Q: A tyrosine on one strand of the target, the Spiroplasma plectrovirus-related protein, touches two helices of a 90-residue minibinder at once.

The target sequence is: MAPQAIFEPESEHFMDKFNIYKDDDNEENDNEEDEKSGFFKDINWNHNILELFEEIKKIKQDIWIQILTVYLDKNDNVSGIEFKITPEGSFYHDYIFVNFDEKGKITNDLKENIETYKEQDKDDDFYLDFKVVKKFYQTLMNLQNKQKNNN

The starting binder is: MLKKQLLKLFKEFVDEVKKAGGSADEFSDEKKAEISEKIDEFLKEDDVERLEKFIEEEISFSEDDPPKVKEIKYLFKRRVKNLLNFFQKQ

Predicted complex (target, then binder):
């Protein structure tokens, strides 16, 4: 069943194209260009990943979440996604990389990721707005816990 | 391939540091080849920690970096670690 568009394009604030990288046995003799790109409809989305997109849509509108790169394994299953997170009205942005197993379940060690953010936010001179990124990480943690309970 | 993605990330990093007014060496073809050879060396030895350290040293930190440049370097370090973790689990 073809999914409905989860991230409908908005004008210049939401990209409708993203980079696609596929693990290929013959990549050594491919050209060096890794600029393959595509649209949401070009990916065979696992239902668990579609659920992640539905949970992302519930996050407040004051955060823009963009798909930068989708990684495909040799079987065209999504194995990773890098997201760009931009707080509304901010020149600041951050990146979150989500790993998936072959069933589309999240495999990140999310507690470690969050602890790293908290340590740097407290000890450095540069400003990092963890409050914005925290909502994304909470969404990931909730879904990952739900996925573990369904085993 | 992990190497292609790391080199792309290096180029983006250099470009962003320069835009923010920081000091960064030119990402010439010669520099790209040097980094590529080091990446190959550490991957052949399966020594991800040495690869991560090499990449961190290559970005040339300065205590006088502006806050925006420090942010760019921090984000680069995290994106490298994320790529390494992803490809190791593959």
């Amino acid at each position: 069943m073809a999914p409905q568009a989860i991230f409908e394009p908005e004008s210049e604030h939401f990209m409708d194209k993203f980079n696609i990288y596929k693990d290929d046995d013959n990549e050594e003799n491919d050209n060096e260009e890794d600029e393959k790109s595509g649209f949401f409809k070009d990916i065979n989305w696992n239902h668990n990943i579609l659920e992640l997109f539905e949970e992302i849509k519930k996050i407040k509108q004051d955060i823009w979440i963009q798909i930068l790169t989708v990684y495909l394994d040799k079987n065209d299953n999504v194995s990773g996604i890098e997201f760009k997170i931009t707080p509304e009205g901010s020149f600041y942005h951050d990146y979150i990389f989500v790993n998936f197993d072959e069933k589309g379940k999240i495999t990140n060690d999310l507690k470690e990721n969050i602890e790293t953010y908290k340590e740097q936010d407290k000890d450095d001179d540069f400003y990092l707005d963890f409050k914005v990124v925290k909502k994304f990480y909470q969404t990931l943690m909730n879904l990952q816990n739900k996925q573990k309970n369904n085993n | 391939m992990l190497k292609k993605q790391l080199l792309k990330l290096f180029k983006e990093f250099v470009d962003e540091v320069k835009k923010a007014g920081g000091s960064a060496d030119e990402f010439s073809d010669e520099k790209k080849a040097e980094i590529s050879e080091k990446i190959d060396e550490f991957l052949k030895e399966d020594d991800v920690e040495r690869l991560e350290k090499f990449i961190e040293e290559e970005i040339s930190f300065s205590e006088d970096d502006p806050p925006k440049v420090k942010e760019i370097k921090y984000l680069f370090k995290r994106r490298v670690k994320n790529l390494l973790n992803f490809f190791q689990k593959q």

How do they fit together?

A: That tyrosine, target Y71, meets binder Q5 in helix 1 and binder F86 and F87 in helix 4. Helix 4 supplies most of the interface, lying across the target's aromatic Y92, Y95, F97 and F126 and its acidic E82 and D94. However believable, all the structures and binding effects here are computed, not measured. Each candidate is made from the parent, meaning the best design so far.

Q: What do the binder substitutions K4R and F86Y do?

A: K4, in helix 1, hydrogen-bonds to the backbone of target N31, while F86 rests on target Y71, S79, G80 and F97. The candidate ranks about the same, so the parent stays. R4 lies against target Y21, N31 and E32, and Y86 adds a hydrogen bond to target S79, with no evident net benefit.

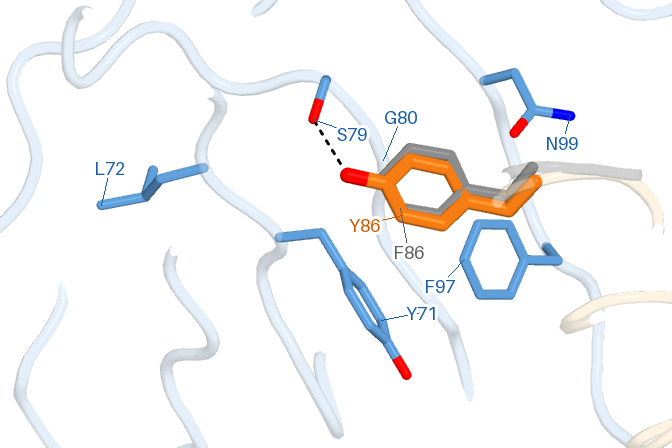
F86Y is shown with the old side chain in gray, the new one in orange and target residues, including Y71, S79 and F97, in blue. Each close-up shows one of several predicted models, with close polar atoms joined by dashes; the text goes by what most predictions agree on, which may be fewer bonds.

Q: What about K4R with K68L, E71H and L75M?

A: K4 has that same backbone bond. In helix 4, K68 grazes target F91, E71 touches target Y92 and F126, and L75 covers target D94 and Y95. Predicted affinity increases, and all four substitutions carry forward.

R4 contacts target Y21 and D30 through E32, L68 meets target Y92, and M75 extends to target F126. H71 adds contact with target L128 and a hydrogen bond to the backbone of target H93. Uncharged side chains plausibly suit these aromatic loops better, though no single substitution can take the credit.

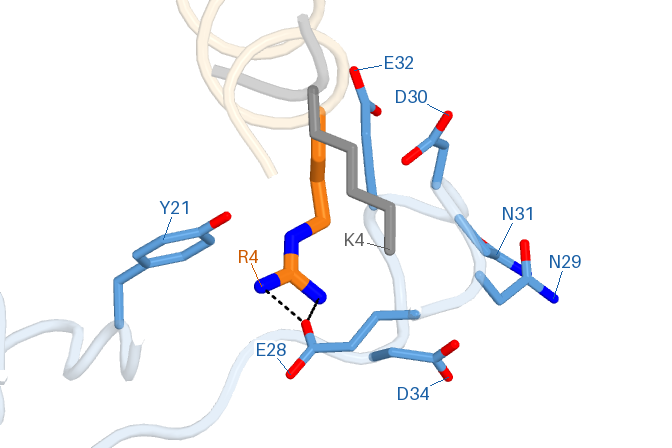
K4R is shown near target Y21, D30, N31 and E32.

Q: How do K8L, K11R, R78E and R79M fare?

A: In helix 1, K8 forms a salt bridge with target E35, and K11 has no lasting partner. In helix 4, R78 pairs with target D94 and hydrogen-bonds to target Y117 and Q120, while R79 pairs with target E82 and leans on target Y95. Computed binding goes down sharply, and the parent stays. No reliable bound arrangement emerges. Stripping away positive charges that face target acids is a likely cause.

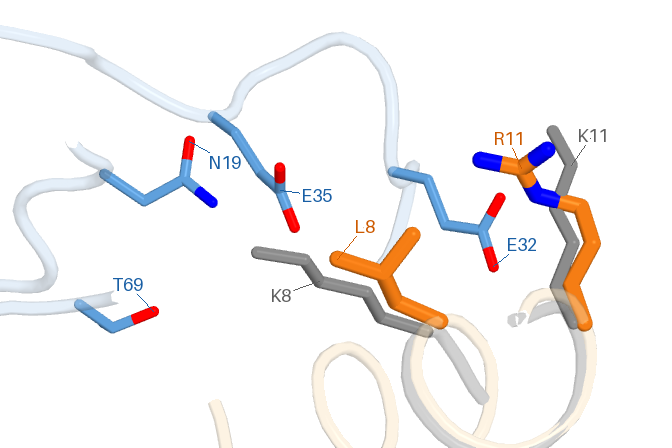
K8L and K11R are laid onto the parent's pose near target N19, E32 and E35.

Q: And R79Q with F86V?

A: R79 bridges to target E82, and F86 covers the patch around target Y71 and F97. This pair is expected to hurt greatly and is dropped. The binder cannot be placed with confidence. Glutamine lacks the charge and valine the broad ring, so either loss could be responsible.

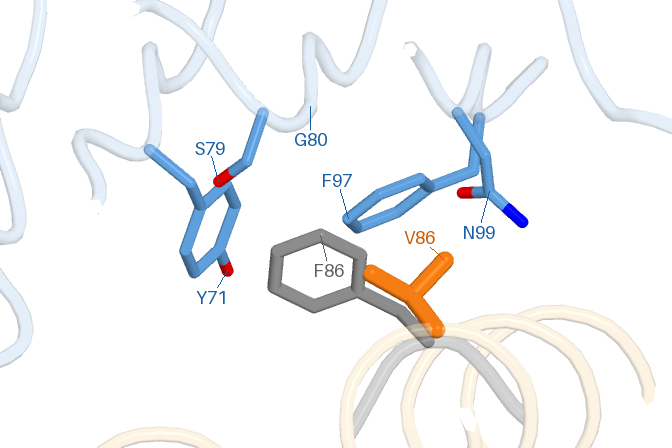
F86V is laid onto the parent's pose beside target Y71, S79 and F97.

Q: What happens with E16L, P67W, R79M and Q90E?

A: E16, in helix 1, hydrogen-bonds to target Y95, and P67, in helix 4, touches target Y127. R79 holds target E82, and the terminal Q90 brushes target S79. The candidate ranks far worse and is set aside, with no dependable pose. Methionine keeps a long side chain at 79 but cannot form the salt bridge. That may explain the result, although the bulky tryptophan or the other changes could contribute.

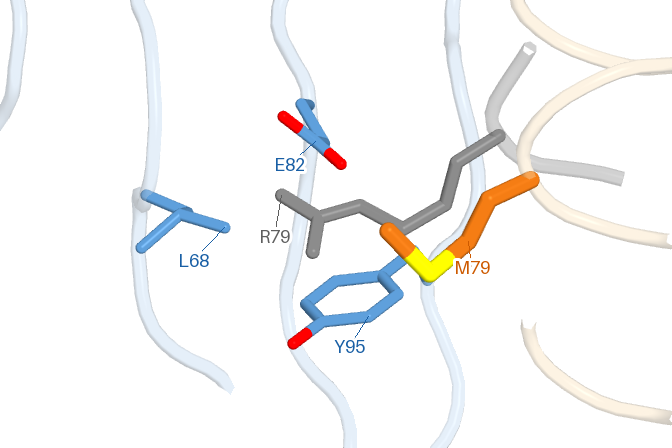
R79M is shown with target L68, E82 and Y95.

Q: What do Q5P and Y74F do?

A: Q5 lies against target Y21 and Y71, hydrogen-bonding to the latter. Y74, in helix 4, touches target F126 and hydrogen-bonds to target D123. The pair is computed to be favorable, and this becomes the parent.

P5 keeps contact with both tyrosines, and F74 sits against target Q120 and F126. The hydrogen bonds at both positions disappear, as do some polar contacts elsewhere. Nonpolar packing may matter more here, and proline is often tolerated near the start of a helix, but the two effects are not separated.

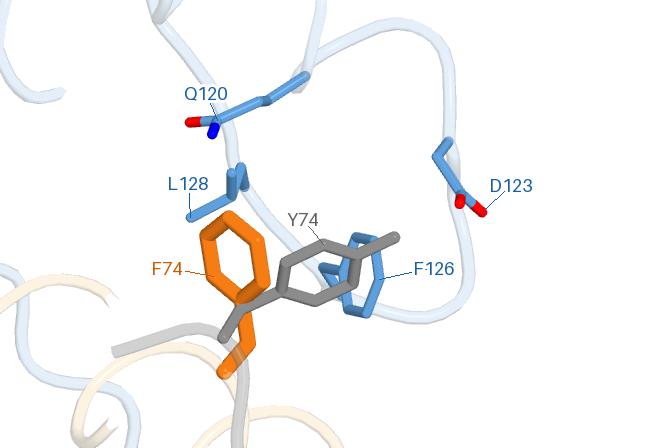
Y74F is shown with target Q120, D123 and F126.

Q: How about E12K and F61M?

A: Binder E12, in helix 1, only skims target N19, and F61, in a loop, has no consistent contact. Predicted affinity is essentially unchanged, and neither is kept. K12 finds no stable partner, while M61 reaches target F126, a contact that apparently adds little.

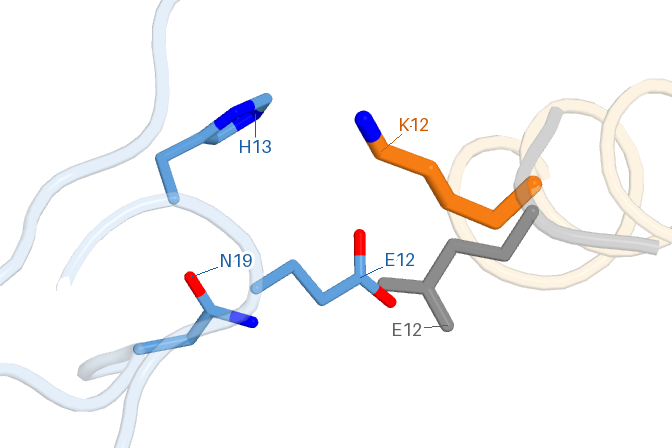
Binder E12K is shown near the target's E12, H13 and N19.

Q: What comes of K8D together with F86Y?

A: K8 pairs with target E35, and F86 rests on target Y71, S79, G80 and F97. Computed binding goes up, and both join the parent. D8 trades the salt bridge for a hydrogen bond to target Y21, and Y86 hydrogen-bonds to target S79 while retaining its aromatic neighbors. F86Y brings no gain alongside K4R in the starting design, so D8 may be the contributor, but the different background leaves that open.

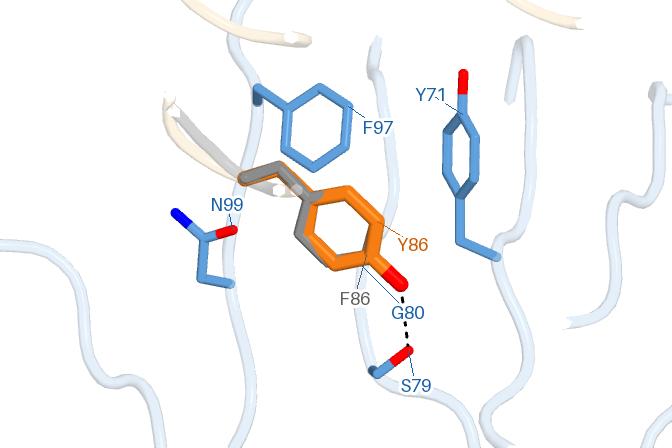
F86Y is shown against target Y71, S79, G80 and F97.

Q: And R79D with F87L?

A: R79 engages target E82 and Y95, whereas F87 now has no persistent contact. Predicted affinity decreases steeply, so the parent stands. The prediction settles on no trustworthy pose. Aspartate would put a negative charge near target E82, probably turning attraction into repulsion.

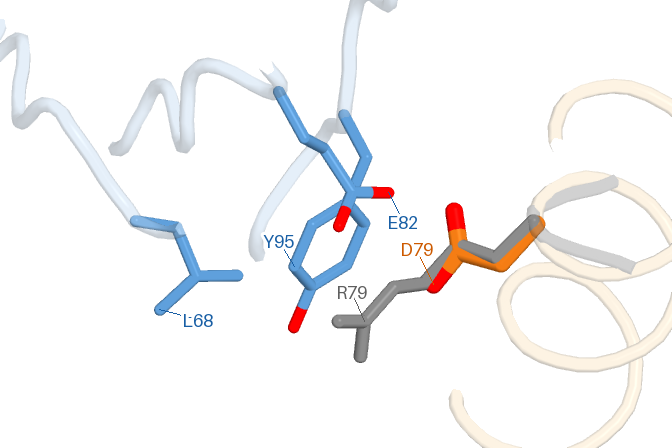
R79D is laid onto the parent's pose near target L68, E82 and Y95.

Q: What about P5I and P67A?

A: P5 sits against target Y21 and Y71, and P67 lightly touches target Y92 and F126. The candidate ranks worse, and both prolines stay. I5 meets the same tyrosines and A67 touches target Y127, but target F126 loses its packing with binder F61 and its backbone hydrogen bond with binder H71. One or both prolines may help set the local geometry.

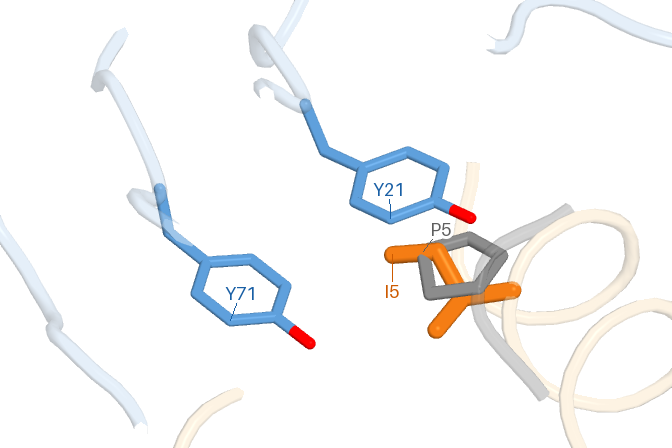
P5I is shown with target Y21 and Y71.

Q: How do L2K and Q90E fare, at the ends of the binder?

A: L2 grazes target K22 and D23, and Q90 grazes target S79. Computed binding holds about level, leaving the parent in place. K2 gains a salt bridge and a backbone hydrogen bond with target D24, while E90 sits near the like charge of target D23. These effects may cancel, or both ends may simply matter little.

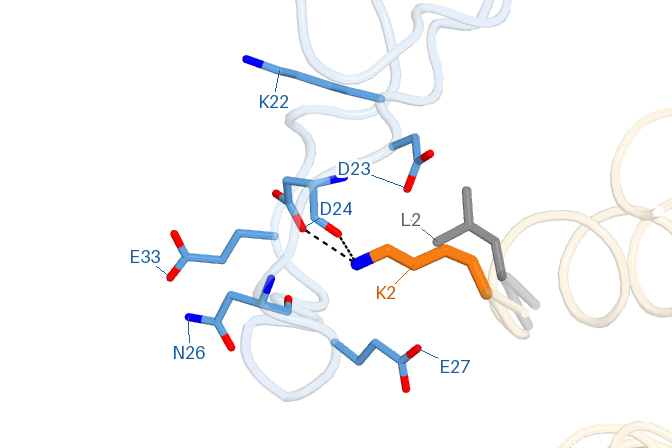
L2K is shown near target K22, D23, D24 and E27.

Q: What do R79K and Q90N do?

A: R79 has its salt bridge to target E82 and rests on target Y95, while Q90 is only marginally in contact with target S79. The pair is computed to be strongly unfavorable and is discarded.

K79 still touches target E82 and Y95, but the salt bridge is gone, and N90 has no regular partner. Since position 90 tolerates a change in the previous candidate, R79K is the likelier cause. Positive charge alone seems insufficient, perhaps because arginine's longer reach and flat guanidinium group are needed to engage the carboxylate.

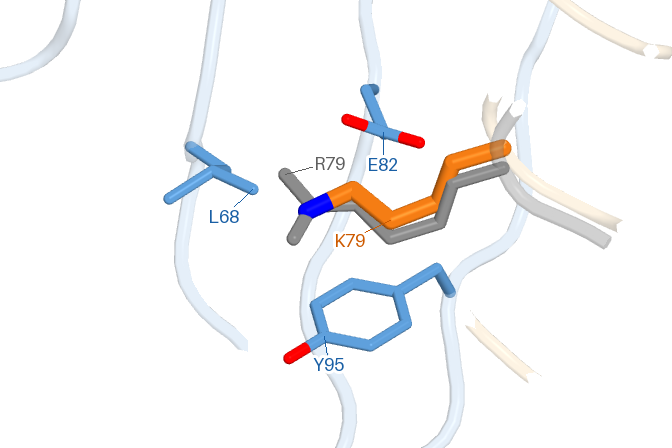
R79K is shown beside target L68, E82 and Y95.

Q: What happens with P5F, H71E, M75N and Y86F?

A: P5 contacts target Y21 and Y71. H71 lies on target Y92 and F126 and hydrogen-bonds to the backbones of target H93 and F126. M75 covers target D94 and Y95, and Y86 bonds to target S79. The set is expected to hurt badly and is not kept. Without a credible pose, the cause is uncertain, though more polar residues at 71 and 75 may fit the aromatic surface poorly.

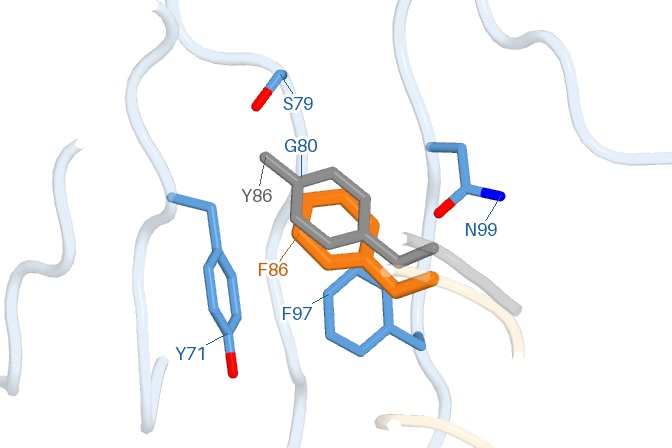
Y86F is shown with target Y71, S79 and F97.

Q: And Y86F with R78L?

A: Y86 has its bond to target S79, and R78 pairs with target D94 while contacting target Y117 and Q120. The candidate ranks about level with the parent, which stays. F86 preserves the ring packing, and L78 merely brushes target Y95 and T116. Unless the changes offset each other, both the hydroxyl at 86 and the salt bridge at 78 appear dispensable.

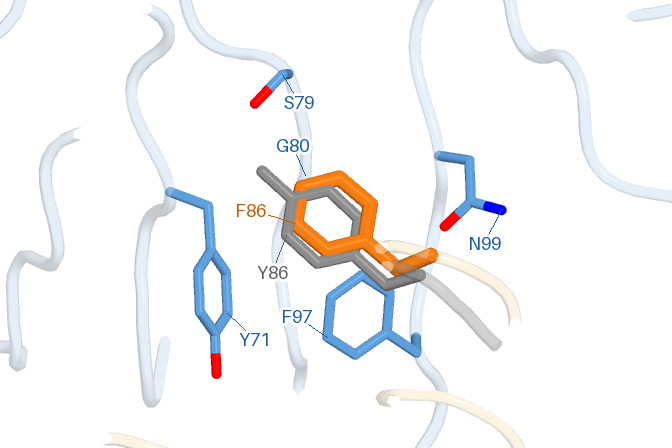
Y86F is shown near target Y71, S79, G80 and F97.

Q: What about E16K, F74H, R78I and R79H?

A: E16 skims target Y95, F74 nestles against target Q120, F126 and Y127, and R78 and R79 pair with target D94 and E82, respectively. Computed binding goes down a long way, and nothing carries forward. No convincing complex is predicted. Given that leucine is tolerated at 78, losing R79 is the leading suspect, though a more polar ring at 74 could add to the cost.

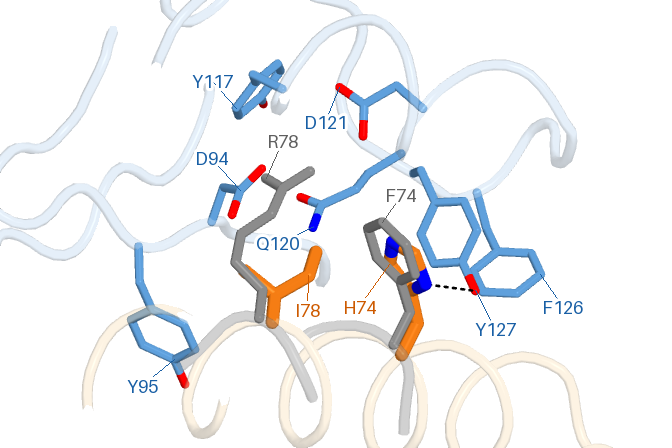
F74H and R78I are shown among target D94, Y117, Q120 and F126.

Q: How do R4F and M75H fare?

A: R4 touches target Y21, and M75 lies over target D94 and Y95. Predicted affinity scarcely moves, so the parent is retained. F4 contacts target D34 instead, while H75 keeps methionine's partners. Both positions seem to allow some variety.

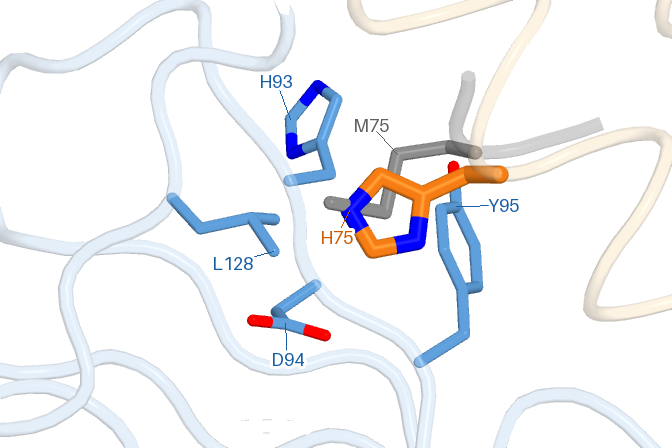
M75H is shown with target H93, D94, Y95 and L128.

Q: What do P5F and H71E do as a pair?

A: P5 rests on target Y21 and Y71, and H71 combines aromatic packing with hydrogen bonds to the target backbone. The candidate ranks far worse and is dropped. F5 keeps both tyrosines, and E71 still touches target Y92 and F126, but the backbone bonds vanish. Binder F61 also loses target F126, and binder L68 loses target F91. A charged glutamate cannot donate hydrogen bonds as histidine can, which offers an explanation, although replacing P5 may share the blame.

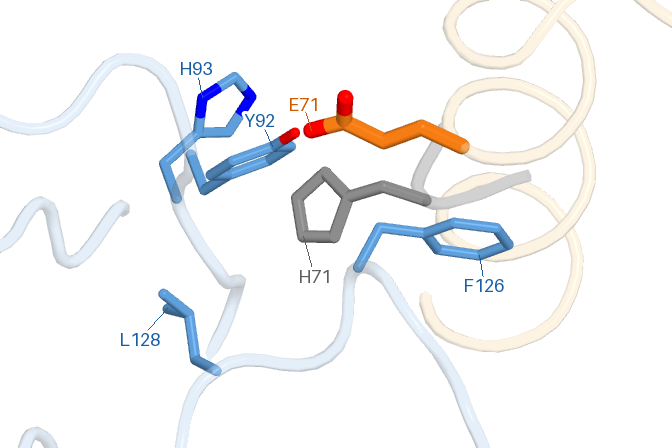
H71E is shown with target Y92, H93 and F126.

Q: And P5L, H71D, Y86F and F87H?

A: P5 and H71 have the contacts just described, Y86 bonds to target S79, and F87 lacks a steady partner. Predicted affinity decreases greatly, and the parent remains. The binder's placement is too uncertain to show new contacts. Once more, an acid at 71 accompanies the loss of P5, so their effects cannot be told apart.

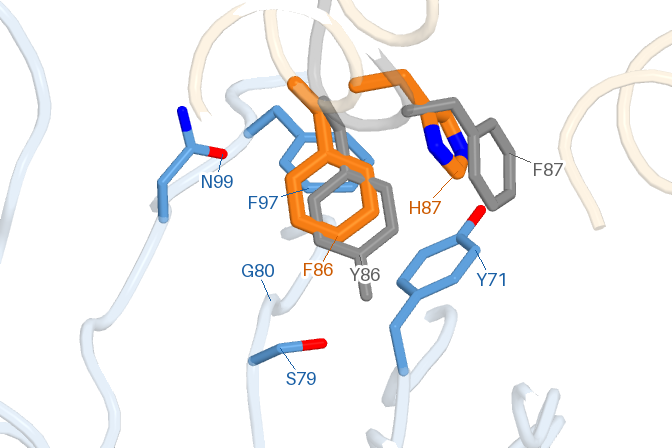
Y86F and F87H are shown near target Y71, S79 and F97.

Q: Which design ranks best overall?

A: It is the parent carrying K4R, Q5P, K8D, K68L, E71H, Y74F, L75M and F86Y. It ranks far better than the start, and its interface is predicted with confidence.

Its sequence is: MLKRPLLDLFKEFVDEVKKAGGSADEFSDEKKAEISEKIDEFLKEDDVERLEKFIEEEISFSEDDPPLVKHIKFMFKRRVKNLLNYFQKQ

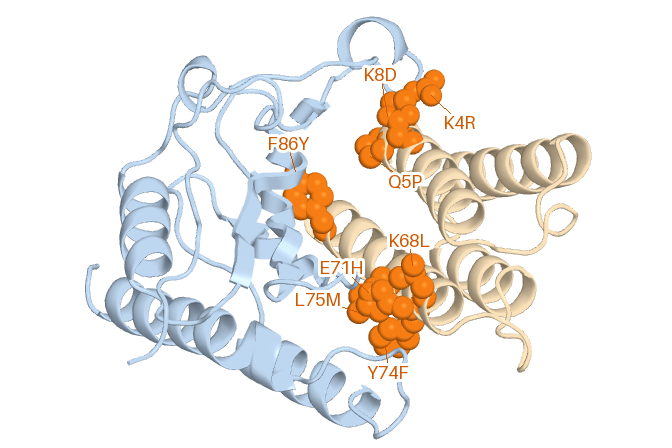
The whole final complex is shown with the target in pale blue, the binder in pale orange and the side chains that differ from the start as orange spheres.

Q: So what does this target want from a binder?

A: The predictions favor an interface carried by helix 4, with arginine at 79 meeting target E82 and Y95. Every candidate that replaces it ranks far worse, even with lysine, though each also carries other substitutions.

Against the target loops bearing Y92 and F126, they favor leucine at 68, phenylalanine at 74 and a histidine at 71 that both packs and bonds to the backbone. Methionine or histidine at 75 covers target D94 and Y95, and either phenylalanine or tyrosine at 86 suits target Y71 and F97. In helix 1, proline at 5 and aspartate at 8 are the favored partners for target Y21. Binder positions 4 and 78 and the chain ends look more permissive.

The predictions argue most firmly against losing R79. Less certainly, because the substitutions come in groups, they also argue against an acid at 71, replacing P5 or giving up the ring at 86.